Scientist: The target is the bacterial SsrA-binding protein: MKTLISNKRILREYGLAEKYEAGIKLLGLEVKALKEGKGNLKGSIVKIADKKILLIGFNIPPYSRAADKNYQPTRSRILLLNKREIKKLAGFLSQKGYSAFPLRIYLKNNLIKVELGVGRKLKKYEKKREAKERQEEKDLQMCYNSSQLG

The starting nanobody is: QVQLVETGGGLVQAGGSLRLSCAASGRALFMYSIAWFRQAPGTEREFVALIKTPGTTNYADSVKGRFVISRDNDKNMAYLQMNSLKSEDTAIYYCGAIRGYSRGDLRPPSSYAYWGQGTQVTVSS

Modelled complex:
């Protein structure tokens, strides 16, 4: 499993209640661009519309200068979840203040996947506490990773 | 790291009701799955009830229909409403927490990373 694009900075503003692994419908040249690490999740959002899950504002630049001139780098893209997951996601999003957002794009079994986060915006005091917890987990994770890599 | 404190325990007559509270601090509770467990002397910690976001609940068969687990994420609180109490419900009750995105079976007590100190519930006949 290899991370291609990360958007973990959003967790400075949002507390994470749940995560999902989603497929994503891509054009062939988008797959090539993503495998080279090109693309930007900043500002992208996840919405449910017409019983489909859309990733909006995900920027994937054209792979080559021979690309289709009508190509839209930030075109909306369909995310693929099973029916049970779609129902759970809809349940979260019906609650006031909850949002869905991409956390990262990664390769799994040579397929491009999207890690979706679901959560709500942190209150001021919660952001301060999350920053402290994130630093403590980072310190402990470095220790554990060193022992695991041995 | 979330810190948990249980309150609301006490002595109650059989058939009575009691509401336990689990106050969370350090982290926002909405990011966690919350469960209640209980332990009588000489026994292992026993699963009672579980609540996940956005509201999925699970109950042990012995308490189903009598106990209601709930949470108020704005107040950083979880609750266990215990009705129609029996002498068999006498135990120390603990709330436990694990990150909401954790996978696997959440009925075993070993699945939980954070615990309160417990509150005693005694049901007299």
């Amino acid at each position: 499993m290899k991370t291609l694009i990360s958007n973990k900075r959003i967790l400075r503003e949002y507390g994470l209640a749940e995560k999902y692994e989603a497929g994503i419908k891509l054009l062939g040249l988008e797959v090539k661009a993503l495998k080279e690490g090109k693309g930007n999740l900043k500002g992208s959002i996840v919405k449910i519309a017409d019983k489909k899950i859309l990733l909006i504002g995900f920027n994937i630049p054209p792979y080559s200068r021979a690309a289709d001139k009508n190509y839209q780098p930030t075109r909306s893209r369909i995310l693929l979840l099973n029916k049970r997951e779609i129902k759970k996601l809809a349940g979260f999003l019906s609650q006031k203040g909850y949002s869905a957002f991409p956390l990262r794009i990664y390769l799994k079994n040579n397929l491009i996947k999207v890690e979706l986060g679901v959560g709500r915006k942190l209150k001021k005091y919660e952001k301060k506490r999350e920053a402290k917890e994130r630093q403590e987990e980072k310190d402990l994770q470095m220790c554990y990773n060193s022992s695991q890599l041995g | 790291q979330v810190q948990l404190v249980e309150t609301g325990g006490g002595l109650v007559q059989a058939g009575g009701s009691l509401r336990l509270s689990c106050a969370a601090s350090g982290r926002a509770l909405f990011m966690y799955s919350i469960a209640w467990f209980r332990q009588a002397p000489g026994t292992e910690r026993e699963f009672v009830a579980l609540i996940k976001t956005p509201g999925t609940t699970n109950y042990a068969d012995s308490v189903k229909g009598r106990f209601v687990i709930s949470r108020d994420n704005d107040k950083n609180m979880a609750y266990l409403q215990m009705n129609s109490l029996k002498s068999e419900d006498t135990a120390i009750y603990y709330c436990g927490a694990i990150r909401g995105y954790s996978r696997g079976d959440l009925r075993p007590p070993s699945s939980y990373a954070y615990w309160g100190q417990g509150t005693q519930v005694t049901v007299s006949s």

Where do they meet?

Colleague: Everything said here about structures and binding comes from computational prediction, not measurement. Numbering is sequential along each chain, without an antibody scheme. The site spans target strand residues G15 to K19 and R120, with helical F92, E126, E130 and E133. The binder's CDR1 covers G15, L16, R120 and those glutamates, CDR2 meets F92, and CDR3 lies along L16, E18 and K19. Each candidate is compared with the reference, the best design so far.

Scientist: Is the binder substitution M31->I bad news for predicted binding?

Colleague: Yes, very bad. In CDR1, M31 rests against target G15 and L16, while the isoleucine candidate has no reliable placement. Branching near the backbone may fit this strand poorly.

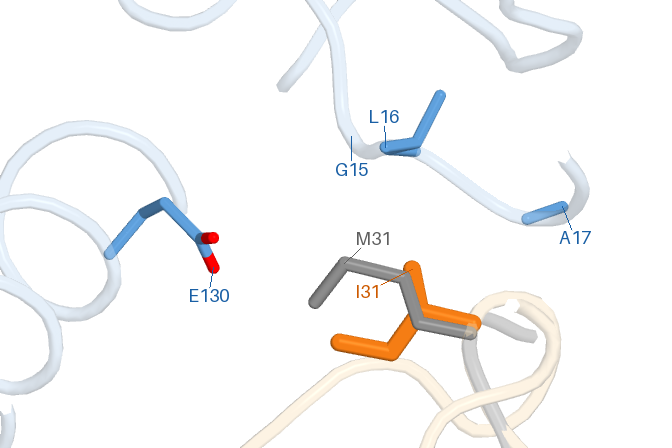
M31->I, with the old side chain gray, the new one orange, and target G15, L16, A17 and E130 blue. These views use one predicted model apiece and draw its polar contacts as dashes; the text follows the consensus of the predictions, so the two can differ.

Scientist: Does T53->V compromise predicted binding?

Colleague: Yes, it does. T53 in CDR2 touches target F92, and with valine the docking is uncertain. The side chains have similar shapes, so the hydroxyl may matter.

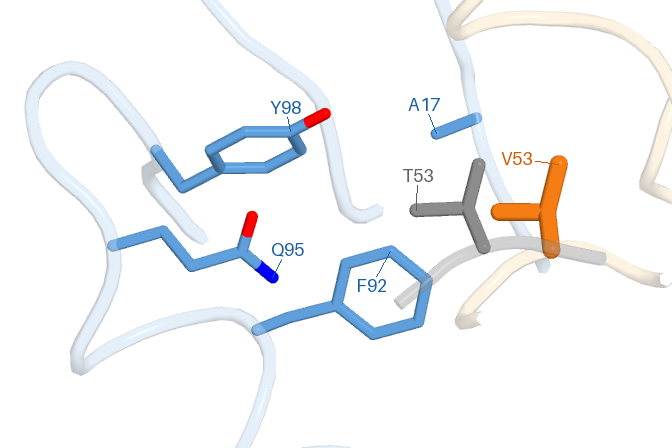
T53->V with target A17, F92, Q95 and Y98.

Scientist: True or false: A28->G with M31->Q boosts predicted affinity.

Colleague: False; it goes down. Binder A28 normally meets target E126, and M31 the strand, but this candidate cannot be placed confidently. Glycine might loosen CDR1, though the two effects aren't separated.

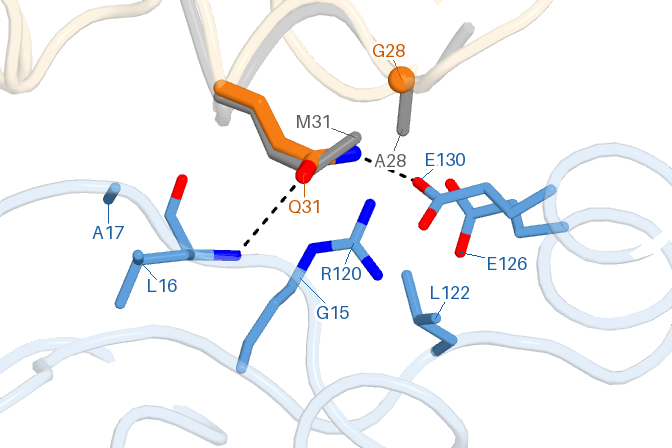
A28->G and M31->Q with target G15, L16, E126 and E130.

Scientist: What's the predicted effect of M31->Q with I98->V?

Colleague: Positive, and this becomes the reference. Q31 keeps methionine's contacts and adds hydrogen bonds to target E130 and the L16 backbone. CDR3 position 98 has no stable target contact before or after. The amide is a plausible explanation, but valine may contribute.

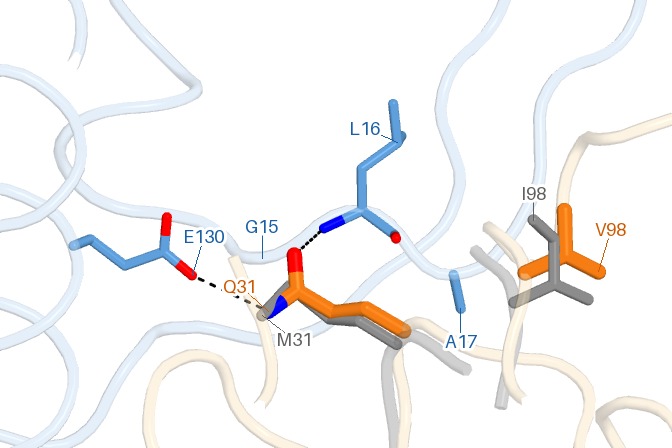
M31->Q and I98->V with target G15, L16, A17 and E130.

Scientist: Is Q31->F bad news for modelled binding?

Colleague: Yes, it is far worse, with no dependable pose. Phenylalanine adds bulk and cannot supply glutamine's hydrogen bonds, which may explain the loss.

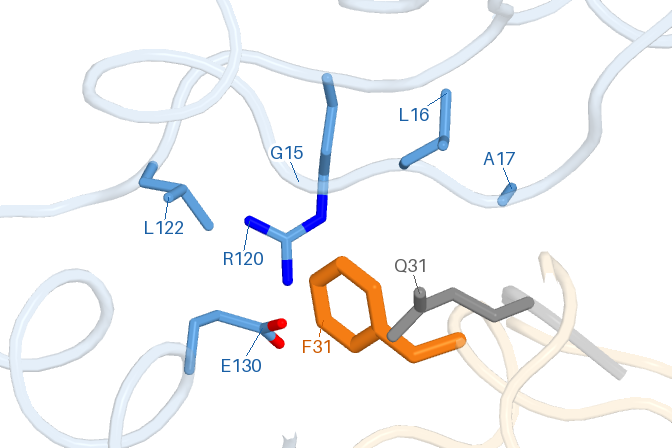
Q31->F with target G15, L16, R120 and E130.

Scientist: Does T53->G with V98->R compromise binding relative to the reference?

Colleague: Yes, in the prediction. Glycine gives up the contact with target F92, and arginine, like valine, finds no steady partner on the target. Either could be responsible.

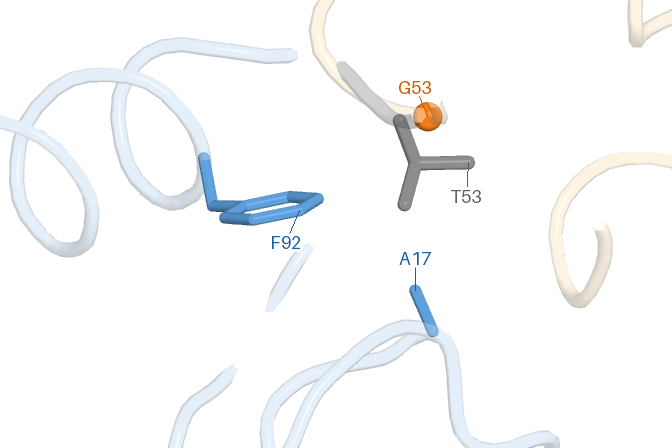
T53->G with target A17 and F92.

Scientist: True or false: G100->S raises expected affinity.

Colleague: False; it falls. G100 in CDR3 only grazes target A17 and E18. Serine contacts A17 and hydrogen-bonds to its backbone, but binder R27 loses the salt bridge it makes to target E137 in the reference. That cost may outweigh the local gain.

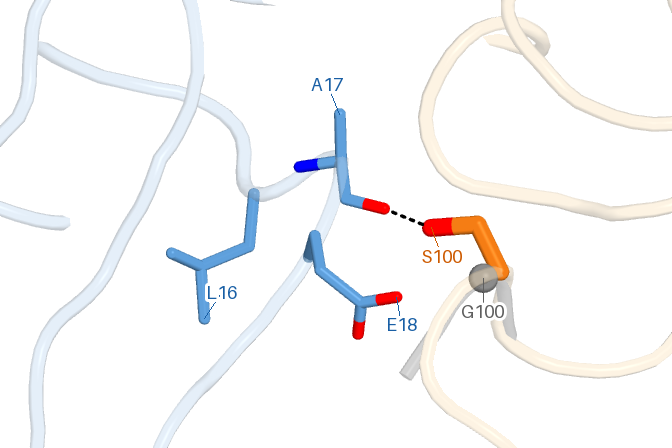
G100->S with target L16, A17 and E18.

Scientist: How does P54->A affect predicted binding?

Colleague: Positively, so it joins the reference. Alanine keeps proline's contact with target F92, and neighbouring binder T53 gains a hydrogen bond to the target's A17 backbone. Removing the proline ring perhaps lets CDR2 settle against the strand.

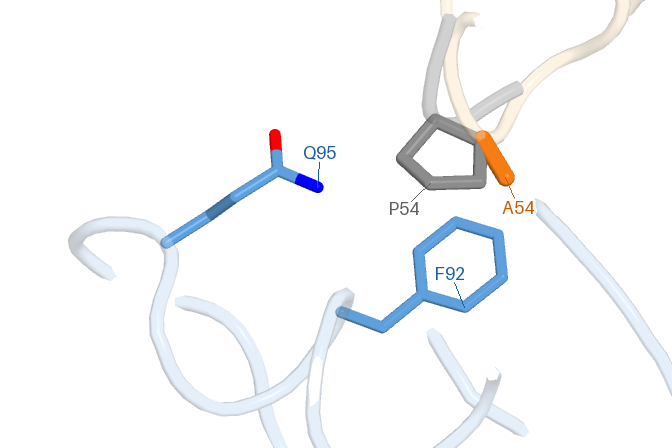
P54->A with target F92 and Q95.

Scientist: Is R103->E bad news for computed binding?

Colleague: Yes, it is. R103 in CDR3 pairs with target E18 in the starting design, but has no steady contact in the reference, and neither does glutamate. Binder Q1 gains contact with target E133, while T53 loses its bond to target A17. Repulsion from E18 is possible, though the contacts don't establish it.

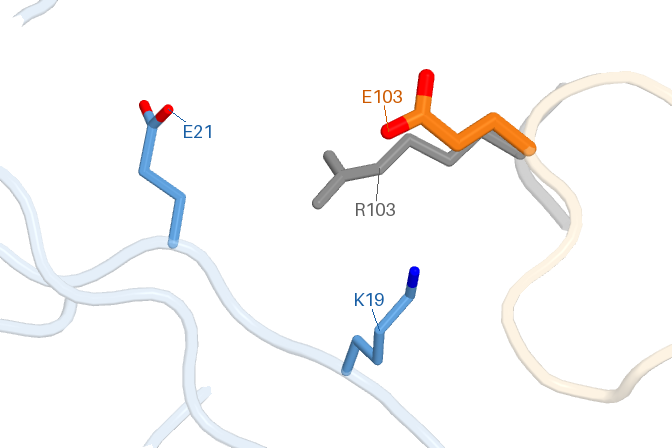
R103->E with target K19 and E21.

Scientist: Does G26->T with R99->S compromise predicted binding?

Colleague: Yes, severely. Position 26 in CDR1 still brushes target R129 and E133, while 99 in CDR3 loses its faint touch on target L16. The binder shifts, and its R27 loses packing against E130 and the bridge to E137. Neither substitution can be singled out.

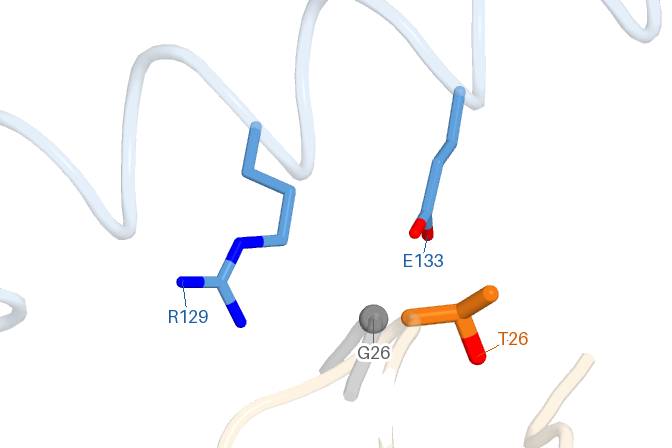
G26->T with target R129 and E133.

Scientist: True or false: F30->Y with T53->G boosts modelled affinity.

Colleague: False; it drops sharply. F30 in CDR1 lies against target G15, R120 and L122, and tyrosine loses L122. Glycine loses target A17 and scarcely reaches F92. Binder R27 trades target E137 for E133 as a salt-bridge partner, A28 leaves target E126, and Q31 loses its backbone bond to target L16. Both loops seem disturbed.

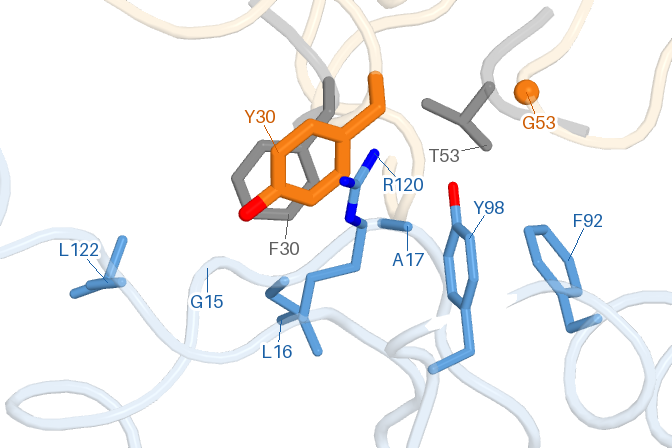
F30->Y and T53->G with target G15, A17, F92, R120 and L122.

Scientist: What's the computed effect of A54->F with G100->V?

Colleague: Negative, and strongly so. Binder A54 sits against target F92 and G100 skims A17 and E18. With both enlarged, no convincing pose emerges, possibly through crowding at either spot.

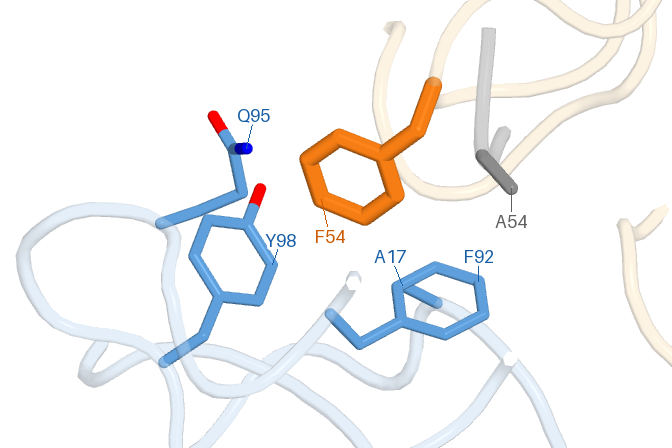
A54->F with target A17, F92, Q95 and Y98.

Scientist: Is G26->D with F30->V bad news for expected binding?

Colleague: Yes, very bad, and the placement is uncertain. Valine may be too short to replace the ring against target G15, R120 and L122, while aspartate could bring negative charge near target E133.

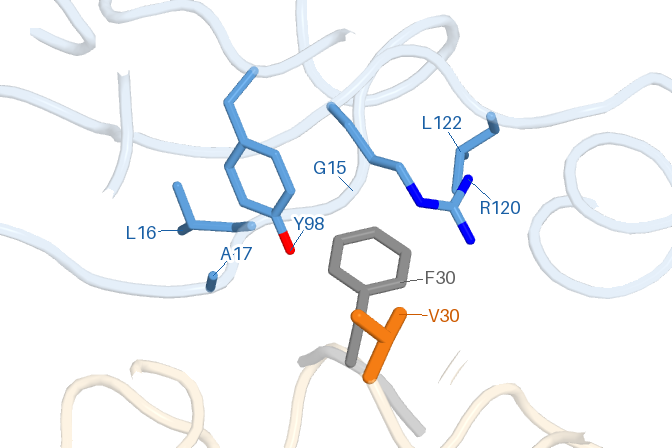
F30->V laid onto the earlier design's pose, with target G15, R120 and L122.

Scientist: Does F30->G with Q31->F compromise modelled binding?

Colleague: Yes, greatly, leaving no trustworthy pose. The pair removes both the ring at 30 and the hydrogen-bonding amide at 31. A ring one position along apparently cannot compensate, and Q31->F is already very damaging alone.

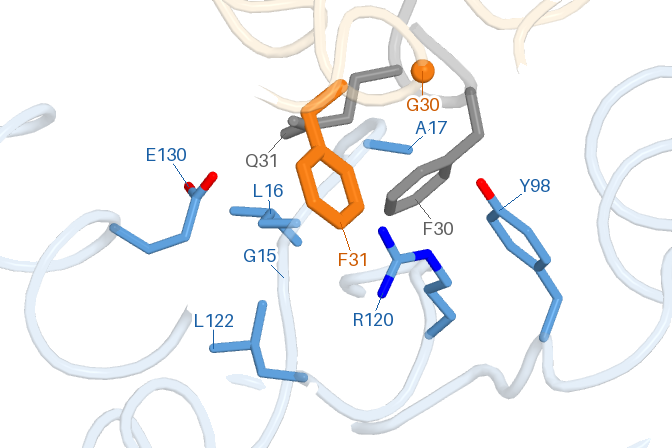
F30->G and Q31->F with target G15, L16, R120, L122 and E130.

Scientist: True or false: F30->Y with T53->D increases predicted affinity.

Colleague: False; it falls steeply, and the docking is unresolved. Tyrosine adds a hydroxyl to the ring that meets target L122, and aspartate puts charge where threonine meets nonpolar A17 and F92. Either might be unwelcome.

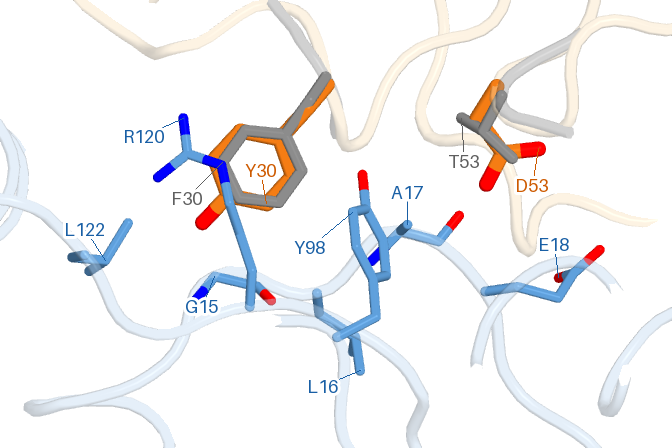
F30->Y and T53->D laid onto the earlier design's pose, with target G15, A17, E18, R120 and L122.

Scientist: What's the predicted effect of Q31->L?

Colleague: Negative, by a wide margin. Leucine still touches target G15 and L16 but lacks glutamine's hydrogen bonds. The binder moves: its R99 gains a bond to the L16 backbone, but R27 loses its E130 packing and E137 bridge, and A28 leaves E126. The amide may help hold CDR1 in register.

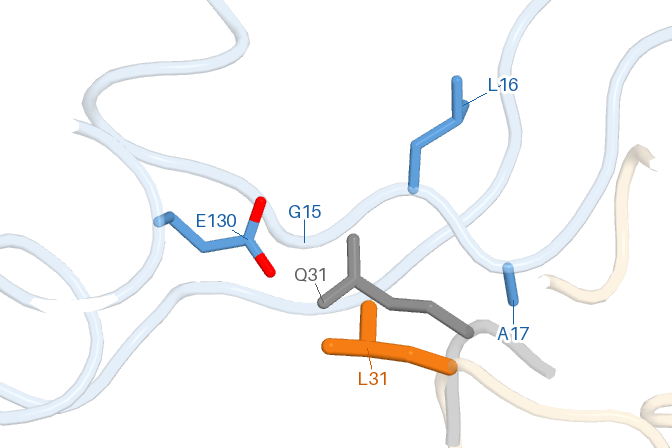
Q31->L with target G15, L16, A17 and E130.

Scientist: Is R27->K bad news for predicted binding?

Colleague: No, it is about level, and the reference stays. Arginine lies against target E130 and E133 and forms salt bridges with E130 and E137, whereas lysine keeps only the E133 contact. The contacts don't explain this tolerance, though positive charge near the acidic helix may suffice.

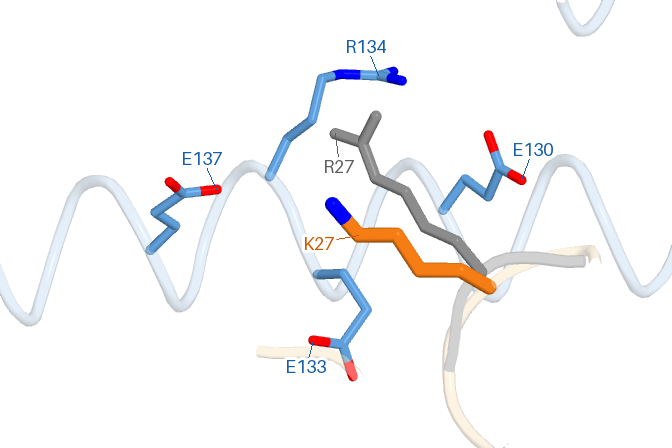
R27->K with target E130, E133, R134 and E137.

Scientist: Which design is best overall?

Colleague: The one carrying M31->Q, P54->A and I98->V. It is predicted to be far better than the start, with moderate confidence in its interface: QVQLVETGGGLVQAGGSLRLSCAASGRALFQYSIAWFRQAPGTEREFVALIKTAGTTNYADSVKGRFVISRDNDKNMAYLQMNSLKSEDTAIYYCGAVRGYSRGDLRPPSSYAYWGQGTQVTVSS

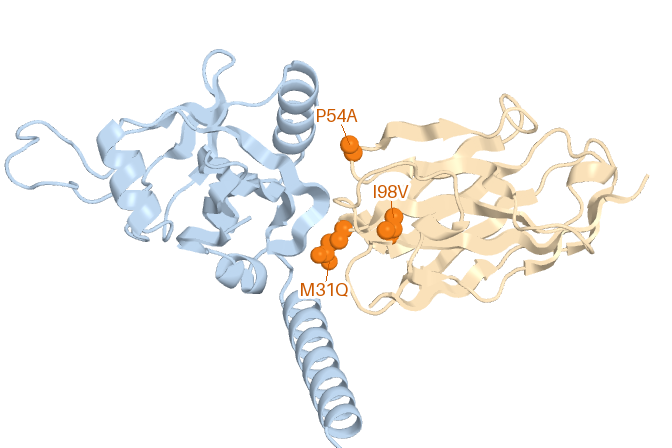
The final complex, with the target pale blue, the binder pale orange and side chains that differ from the start as orange spheres.

Scientist: What does this target want from a binder?

Colleague: In CDR1, the predictions favor glutamine at 31, bonding to target E130 and the L16 backbone, and arginine or lysine at 27 beside the acidic helix. They also favor keeping F30 against target G15, R120 and L122, and A28 against E126, though that evidence comes from paired substitutions.

In CDR2, they favor threonine at 53, bonding to the target's A17 backbone, and alanine at 54, both touching F92. In CDR3, Y101 covers target L16, E18 and K19, but alternatives there are untested.

They argue against isoleucine, leucine or phenylalanine at 31, valine at 53, serine at 100 and glutamate at 103. Less directly, they discourage glycine or aspartate at 53, and enlarging 54 and 100 together.